Nanobody substitutions at the surface of a DUF2489 protein

The binder covered a mostly helical surface on its target, a DUF2489 domain-containing protein from Paenibacillaceae. Exposed leucines lay among charged side chains there, and adjoining loops added an arginine, an isoleucine and a tryptophan. All structures and binding changes described here were computed, not observed in an experiment.

Target sequence: MTDMDQNNIEEAIKVLEDMITERIPIHLGCHLLSAMHHSGNELIWYDFDEYYYDLSDIPLPGEYELWNQEALKIKLKKLEENKESVLSMAKKMLDEIKGL

Starting nanobody: QVQLVESGGGLVQPGGSLRLSCAASGSNFILRSTGWYRQAPGKQRELVAHILFSGEIIYADSVKGRFTISRDNAKNTVYLQMNSLKPEDTAVYYCNEKYVGSLLNTDPDDYYQTSWGQGTQVTVSS

This is the structural model for those sequences.
Amino acid sequence: MTDMDQNNIEEAIKVLEDMITERIPIHLGCHLLSAMHHSGNELIWYDFDEYYYDLSDIPLPGEYELWNQEALKIKLKKLEENKESVLSMAKKMLDEIKGL
Amino acid sequence: QVQLVESGGGLVQPGGSLRLSCAASGSNFILRSTGWYRQAPGKQRELVAHILFSGEIIYADSVKGRFTISRDNAKNTVYLQMNSLKPEDTAVYYCNEKYVGSLLNTDPDDYYQTSWGQGTQVTVSS
Repeated sequence: MTDMDQNNIEEAIKVLEDMITERIPIHLGCHLLSAMHHSGNELIWYDFDEYYYDLSDIPLPGEYELWNQEALKIKLKKLEENKESVLSMAKKMLDEIKGL
Repeated sequence: QVQLVESGGGLVQPGGSLRLSCAASGSNFILRSTGWYRQAPGKQRELVAHILFSGEIIYADSVKGRFTISRDNAKNTVYLQMNSLKPEDTAVYYCNEKYVGSLLNTDPDDYYQTSWGQGTQVTVSS
């Protein structure tokens, strides 16, 4: 199997921990993880891709001011409705990175 | 730190065209969102066009159909093609970039960074 870069592993762990402890919004965490994703470790990332696709259209906090505020409310409600599922996925990913 | 340098402004007659460039240099980016804003004398700065973190593009209603934003990743440059220019487009145009460049040893409150260019003047006058 191809290998994840050691820097990417450390960054992924940090992002996952920041998501789980709610130090960052979960959709920021998902965007950061997507930017790190490299071929060759598909088992860890398989469930992530499905969750990320569903959340990828939600604006990040630095962009909220660019959106119509009523449309933003709808996007952020979608984010909240998915929060528990995404955090469960993040915990599973973190356990797999640390434990396998 | 990201440095932004705008170019391409100038004086043009109504109906004319200009192409603005925003060249970025500096840190590696994990995520970035780049756009153009403008400010006319005595008015508040307003959005013109923005390429979001997702790659989606937003335009102000006043420029839709006339202006096009695009990115050349190889040159690390964002462009604003301005066609059918009107006197009300006269303003200083600013490039803005929101980005995440570093995660390790960085407090999550500090992940987002923002940079502005110094601006380039666009004047549409007969």

Numbering runs sequentially along each chain and follows no antibody scheme. Of the nanobody's binding loops, CDR1 lay against target His31 and Leu32, while CDR2 covered target Leu60, Glu63, Leu66 and Trp67. The long CDR3 reached from target Glu10 and Glu11 across to Arg23, Ile24 and Leu32. Each variant was built on the best design so far, called the template, which at first was the starting nanobody.

Given L31Y and L104K, the binder was predicted to bind worse than the template. Its Leu31 in CDR1 had rested against target His31 and Leu32, and its Leu104 in CDR3 against target Glu10 and Glu11. The variant could not be placed reliably on the target, so neither substitution could be singled out.

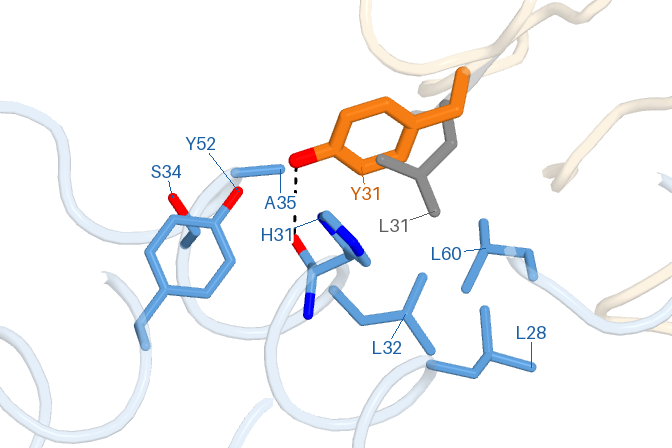
L31Y is shown near target His31, Leu32 and Leu60, with the old side chain in gray, the new one in orange and target residues in blue. Here and below, any dashes link polar atoms that lie close in one sampled model; the text counts only contacts that most of the models share.

L31P, D107S and P108R together left a poorer predicted binder. Besides replacing the CDR1 leucine, they removed CDR3's Asp107, which had formed a salt bridge with target Arg23, and Pro108, which had touched target Asp18 and Arg23. A new arginine might have been repelled by Arg23, but no dependable bound structure emerged to support that idea.

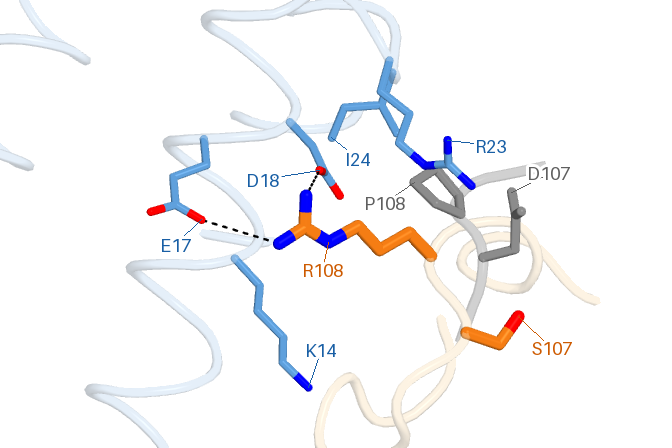
P108R and D107S are shown with target Lys14, Asp18 and Arg23.

With Y111M swapped in, the binder ended up weaker in the prediction. Tyr111 in CDR3 had hydrogen-bonded to target Lys14 and Asp18 while lying against Lys14, Ile24 and Leu32. Methionine is hydrophobic but has neither a ring nor a hydroxyl, a plausible reason for the loss, although this variant's placement was uncertain.

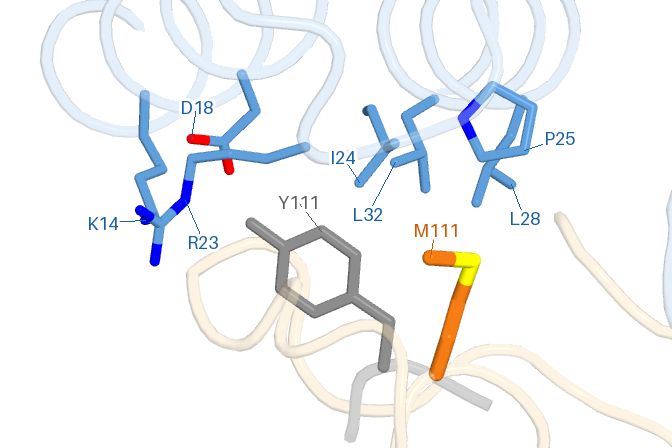
Y111M is shown among target Lys14, Asp18, Ile24 and Leu32.

F53T yielded a binder expected to grip about as firmly as the template, which was retained. Like the phenylalanine in this CDR2 position, threonine touched target Leu60 and made a backbone hydrogen bond to Glu63. It exchanged packing against Glu63 for further hydrogen bonding, while binder Asp107 lost its salt bridge to target Arg23.

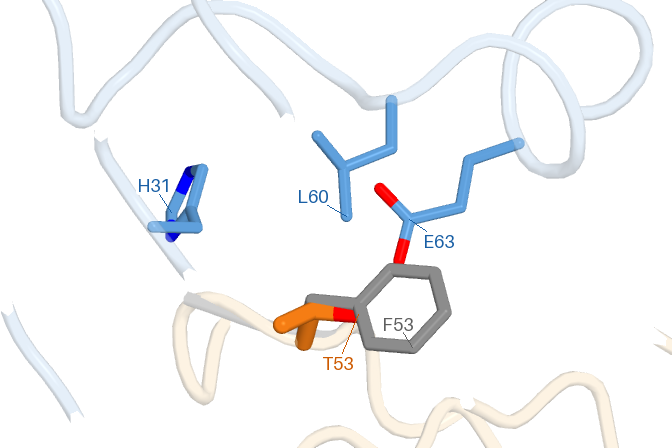
F53T is shown with target His31, Leu60 and Glu63.

When given L104F, P108G and Y111D, the binder was predicted to bind far worse, and no trustworthy complex emerged. Aspartate at binder position 111 would have put a negative charge near target Asp18 and withdrawn the ring from Ile24 and Leu32. The other CDR3 substitutions may also have contributed.

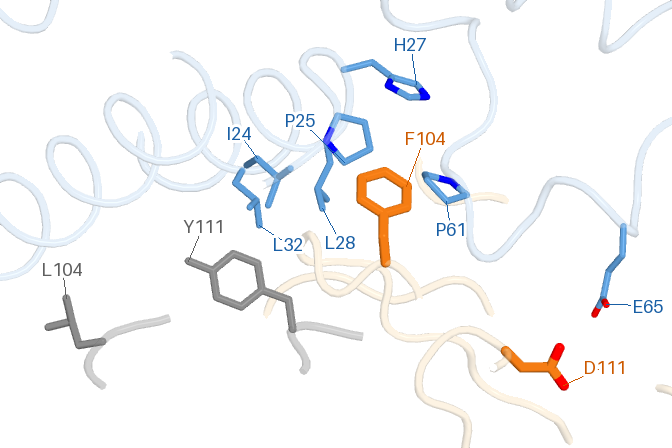
L104F and Y111D are shown with the variant laid onto the earlier design's pose, alongside target Ile24, Leu28 and Leu32.

Against the template, Y111K was predicted to leave a poorer binder. Lysine reached the backbone of target Arg23 with a hydrogen bond but reproduced none of the tyrosine's contacts. Binder Val100, Leu104 and Thr106 also lost contacts with target Leu32, Glu10 and Lys14, respectively, suggesting that the tyrosine helped seat the whole loop.

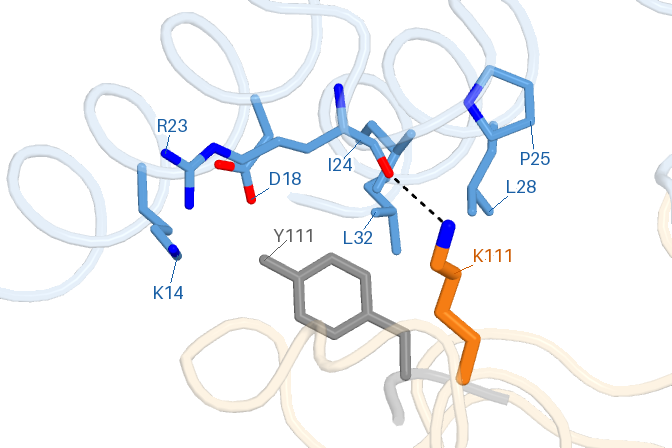
Y111K is shown with target Lys14, Asp18, Arg23 and Ile24.

Swapping in F53L left predicted binding about the same, and the substitution was not kept. Leucine preserved the contact with target Leu60 and the backbone hydrogen bond to Glu63, and now leaned on His31. In CDR3, Leu103 picked up target Val15 while Tyr112 left target Leu28. Binder position 53 apparently did not require an aromatic ring.

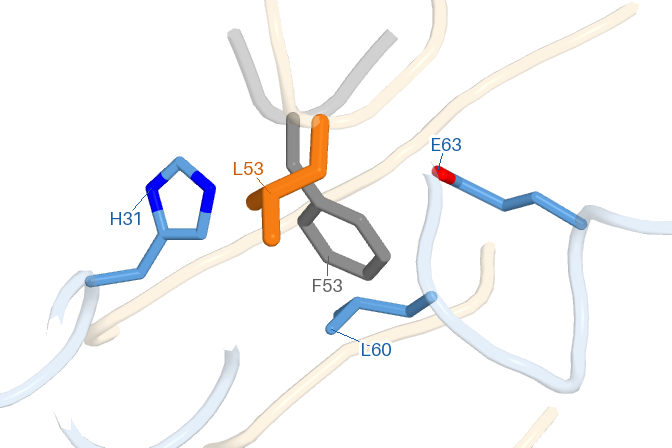
F53L is shown beside target His31, Leu60 and Glu63.

L104N, D107E and P108D yielded a binder computed to grip less firmly. They made CDR3 more polar and replaced a rigid proline beside target Asp18 with another acid. Repulsion or a looser loop could have been responsible, but the bound arrangement was too uncertain to tell.

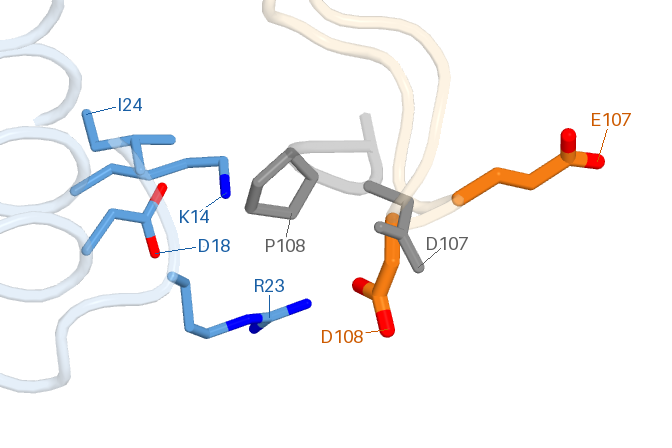
P108D and D107E are shown near target Asp18 and Arg23, with the variant laid onto the earlier design's pose.

Given L52S, F53Y and P108G, the binder was expected to bind much as before, so the template stood. The small Ser52 gave up the leucine's packing against target Glu63 and Trp67, and Gly108 only grazed target Lys14 and Arg23. CDR3 also lost its salt bridge and Tyr111's hydrogen bond to target Lys14. In possible compensation, binder Tyr53 hydrogen-bonded to target His31 and the backbone of target Ile58, and binder His50 to target Glu63.

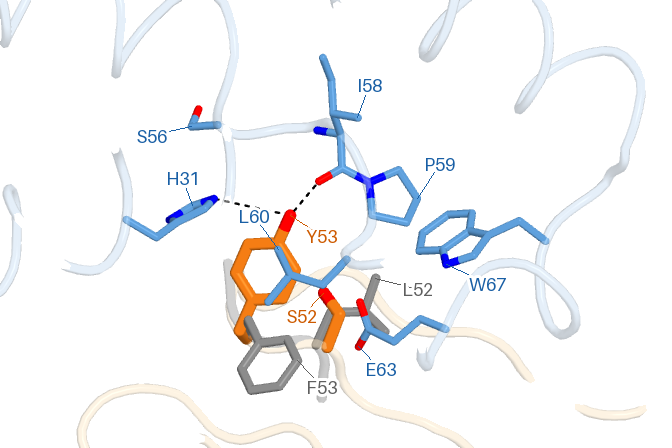
F53Y and L52S are shown with target His31, Ile58, Glu63 and Trp67.

L31Y, L52V and D107L made a poorer predicted binder, with no clear position on the target. Each binding loop had a contact residue altered, and leucine could not form Asp107's salt bridge to target Arg23. Tyrosine may have been too bulky beside target His31 and Leu32, but it was not tested alone.

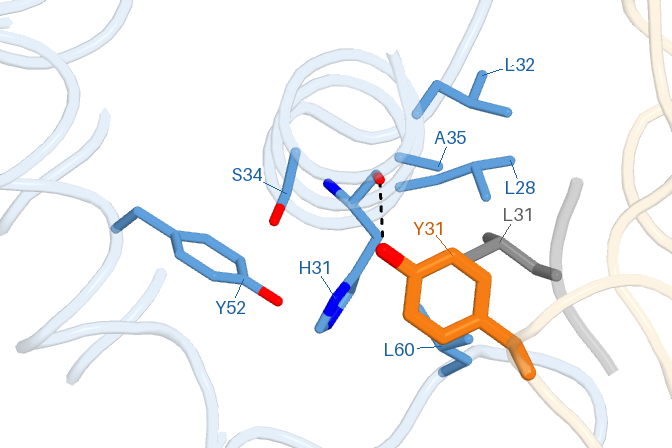
L31Y is shown with target Leu28, His31, Leu32 and Ala35.

With L104R and Y111H swapped in, the binder came out far weaker in the prediction and could not be positioned with confidence. Histidine is shorter and more polar than tyrosine, so it may have failed to span the target surface from Asp18 to the hydrophobic Ile24 and Leu32.

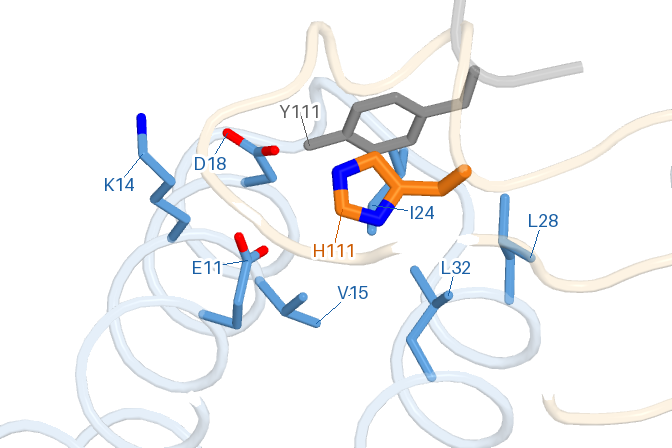
Y111H is shown among target Lys14, Asp18, Ile24 and Leu32.

L104R alone yielded a modelled grip about as firm as the template's and was not carried forward. Despite its complementary charge, arginine merely brushed target Glu10 and Glu11, where leucine had packed. This pointed to Y111H as the likelier cause of the preceding loss, though the pair might have acted together.

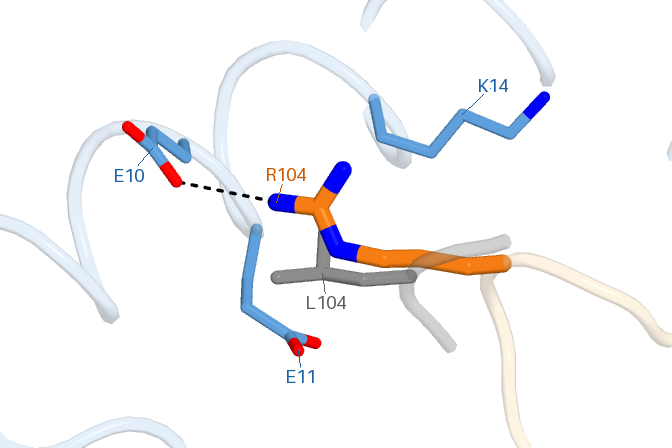
L104R is shown with target Glu10, Glu11 and Lys14.

Given I30R, the binder was predicted to bind better, and this variant became the template. Ile30 in CDR1 had rested on target Leu32. Arginine kept that contact and added a salt bridge to target Glu11. Its hydrocarbon stem and charged tip seemed well suited to a spot where a hydrophobic patch bordered an acid.

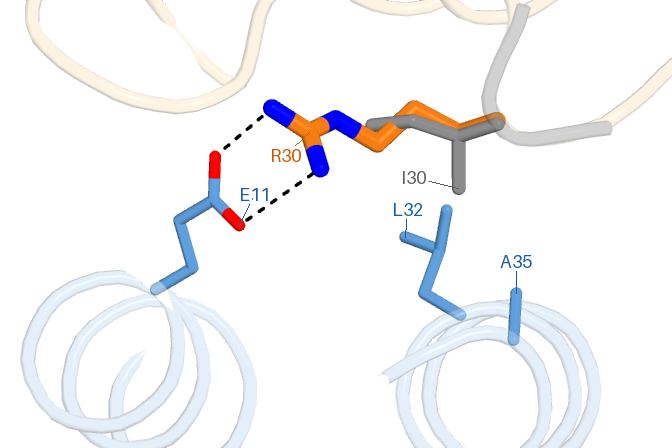
I30R is shown with target Glu11, Leu32 and Ala35.

Against this new template, K98Q was predicted to leave a poorer binder. At the base of CDR3, glutamine kept the lysine's contact with target Gly62 and added a hydrogen bond to its backbone. Farther along the loop, however, Asp107, Pro108 and Tyr111 lost interactions with target Arg23, Asp18 and Lys14, respectively. Removing a positive charge near target Glu63 and Glu65 may also have mattered.

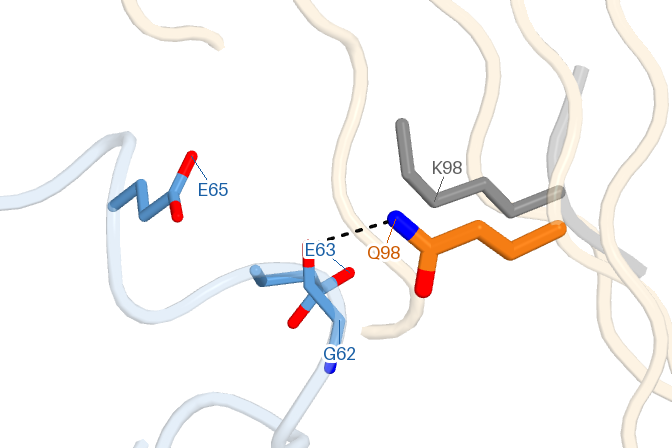
K98Q is shown with target Gly62, Glu63 and Glu65.

Swapping in L52F, G101L and Y112E produced a stronger predicted binder, and all three joined I30R in the template. In CDR2, the larger Phe52 retained target Glu63 and Trp67 and also reached Leu66. In CDR3, Glu112 lay against target Pro61, whereas tyrosine had touched Leu28, and position 101 made no lasting contact before or after. Other contacts shifted too: binder Leu31 gained target Leu60, for example, while binder Thr106 lost its bond to target Lys14. Fuller hydrophobic coverage was a reasonable explanation, but no single substitution could take the credit.

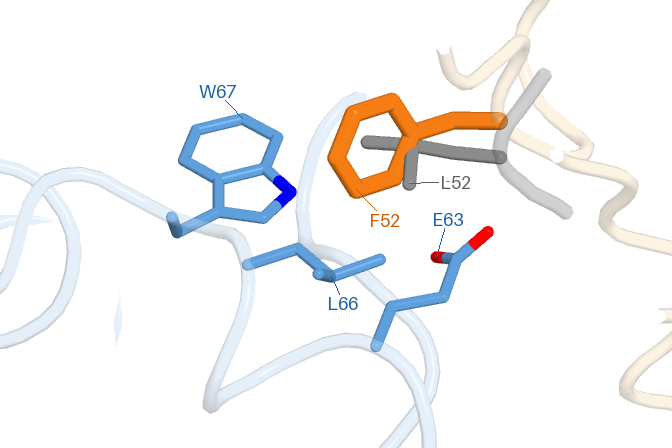
L52F is shown with target Glu63, Leu66 and Trp67.

T34S and D107P yielded a binder predicted to grip more firmly, and both entered the template. Neither position, in CDR1 and CDR3 respectively, touched the target consistently before or after, since Asp107's salt bridge had already gone. Binder Phe53 lost a contact with target Pro59. The contacts did not explain the gain, although proline may have stiffened CDR3.

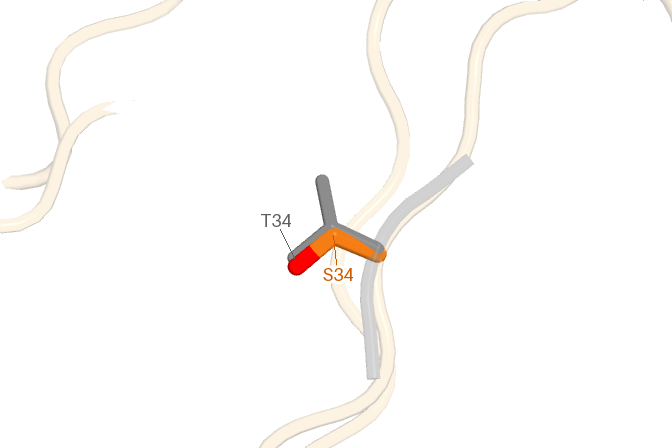
T34S is shown with no target residue close enough to be drawn.

Given L104F and Y111T, the binder was predicted to bind worse. In this template, Leu104 had lain against target Glu10 and Glu11, and Tyr111 against target Ile24 and Leu28. Neither replacement held a stable contact, and binder Leu31 and Glu112 lost target Leu60 and Pro61, respectively. A new salt bridge from binder Lys98 to target Glu65 apparently did not make up the difference.

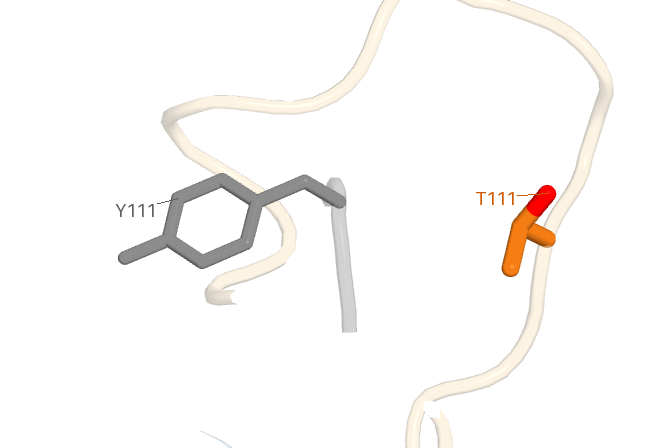
Y111T is shown with the old binder laid onto the new pose and no target residue near enough to be drawn.

The best design therefore carried I30R, T34S, L52F, G101L, D107P and Y112E. It was predicted to bind far better than the starting nanobody, with moderate confidence in its modelled interface.

Final sequence: QVQLVESGGGLVQPGGSLRLSCAASGSNFRLRSSGWYRQAPGKQRELVAHIFFSGEIIYADSVKGRFTISRDNAKNTVYLQMNSLKPEDTAVYYCNEKYVLSLLNTPPDDYEQTSWGQGTQVTVSS

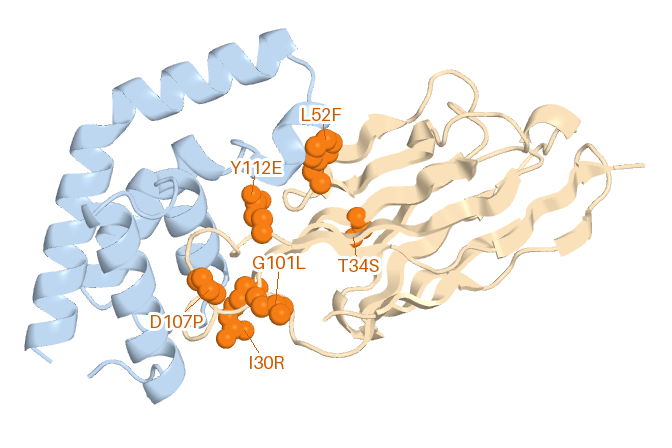
The whole final complex is shown with the target in pale blue, the binder in pale orange and side chains that differ from the start as orange spheres.

For this target, the predictions favored hydrophobic cover with complementary charge at its edge. Binder Leu31, Val100 and Leu103 gathered around target Leu32, and Arg30, the only gain traced to a single substitution, linked that patch to target Glu11. Binder His50, Phe52 and Ile58 covered the patch formed by target Leu66 and Trp67, while binder Ser33 and Phe53 hydrogen-bonded to target Glu63, the latter through a backbone bond. In CDR3, the predictions preferred lysine to glutamine at position 98 and favored tyrosine at 111, where it still lay on target Ile24 and Leu28 after its early hydrogen bonds had gone.

Binder position 53 tolerated several side chains that kept contact with target Leu60, position 104 accepted arginine, and the salt bridge to target Arg23 appeared dispensable. The clearest thing to avoid was replacing binder Tyr111, since every variant that did so lost predicted binding. Variants that replaced binder Leu31 also fared worse, though always alongside other substitutions.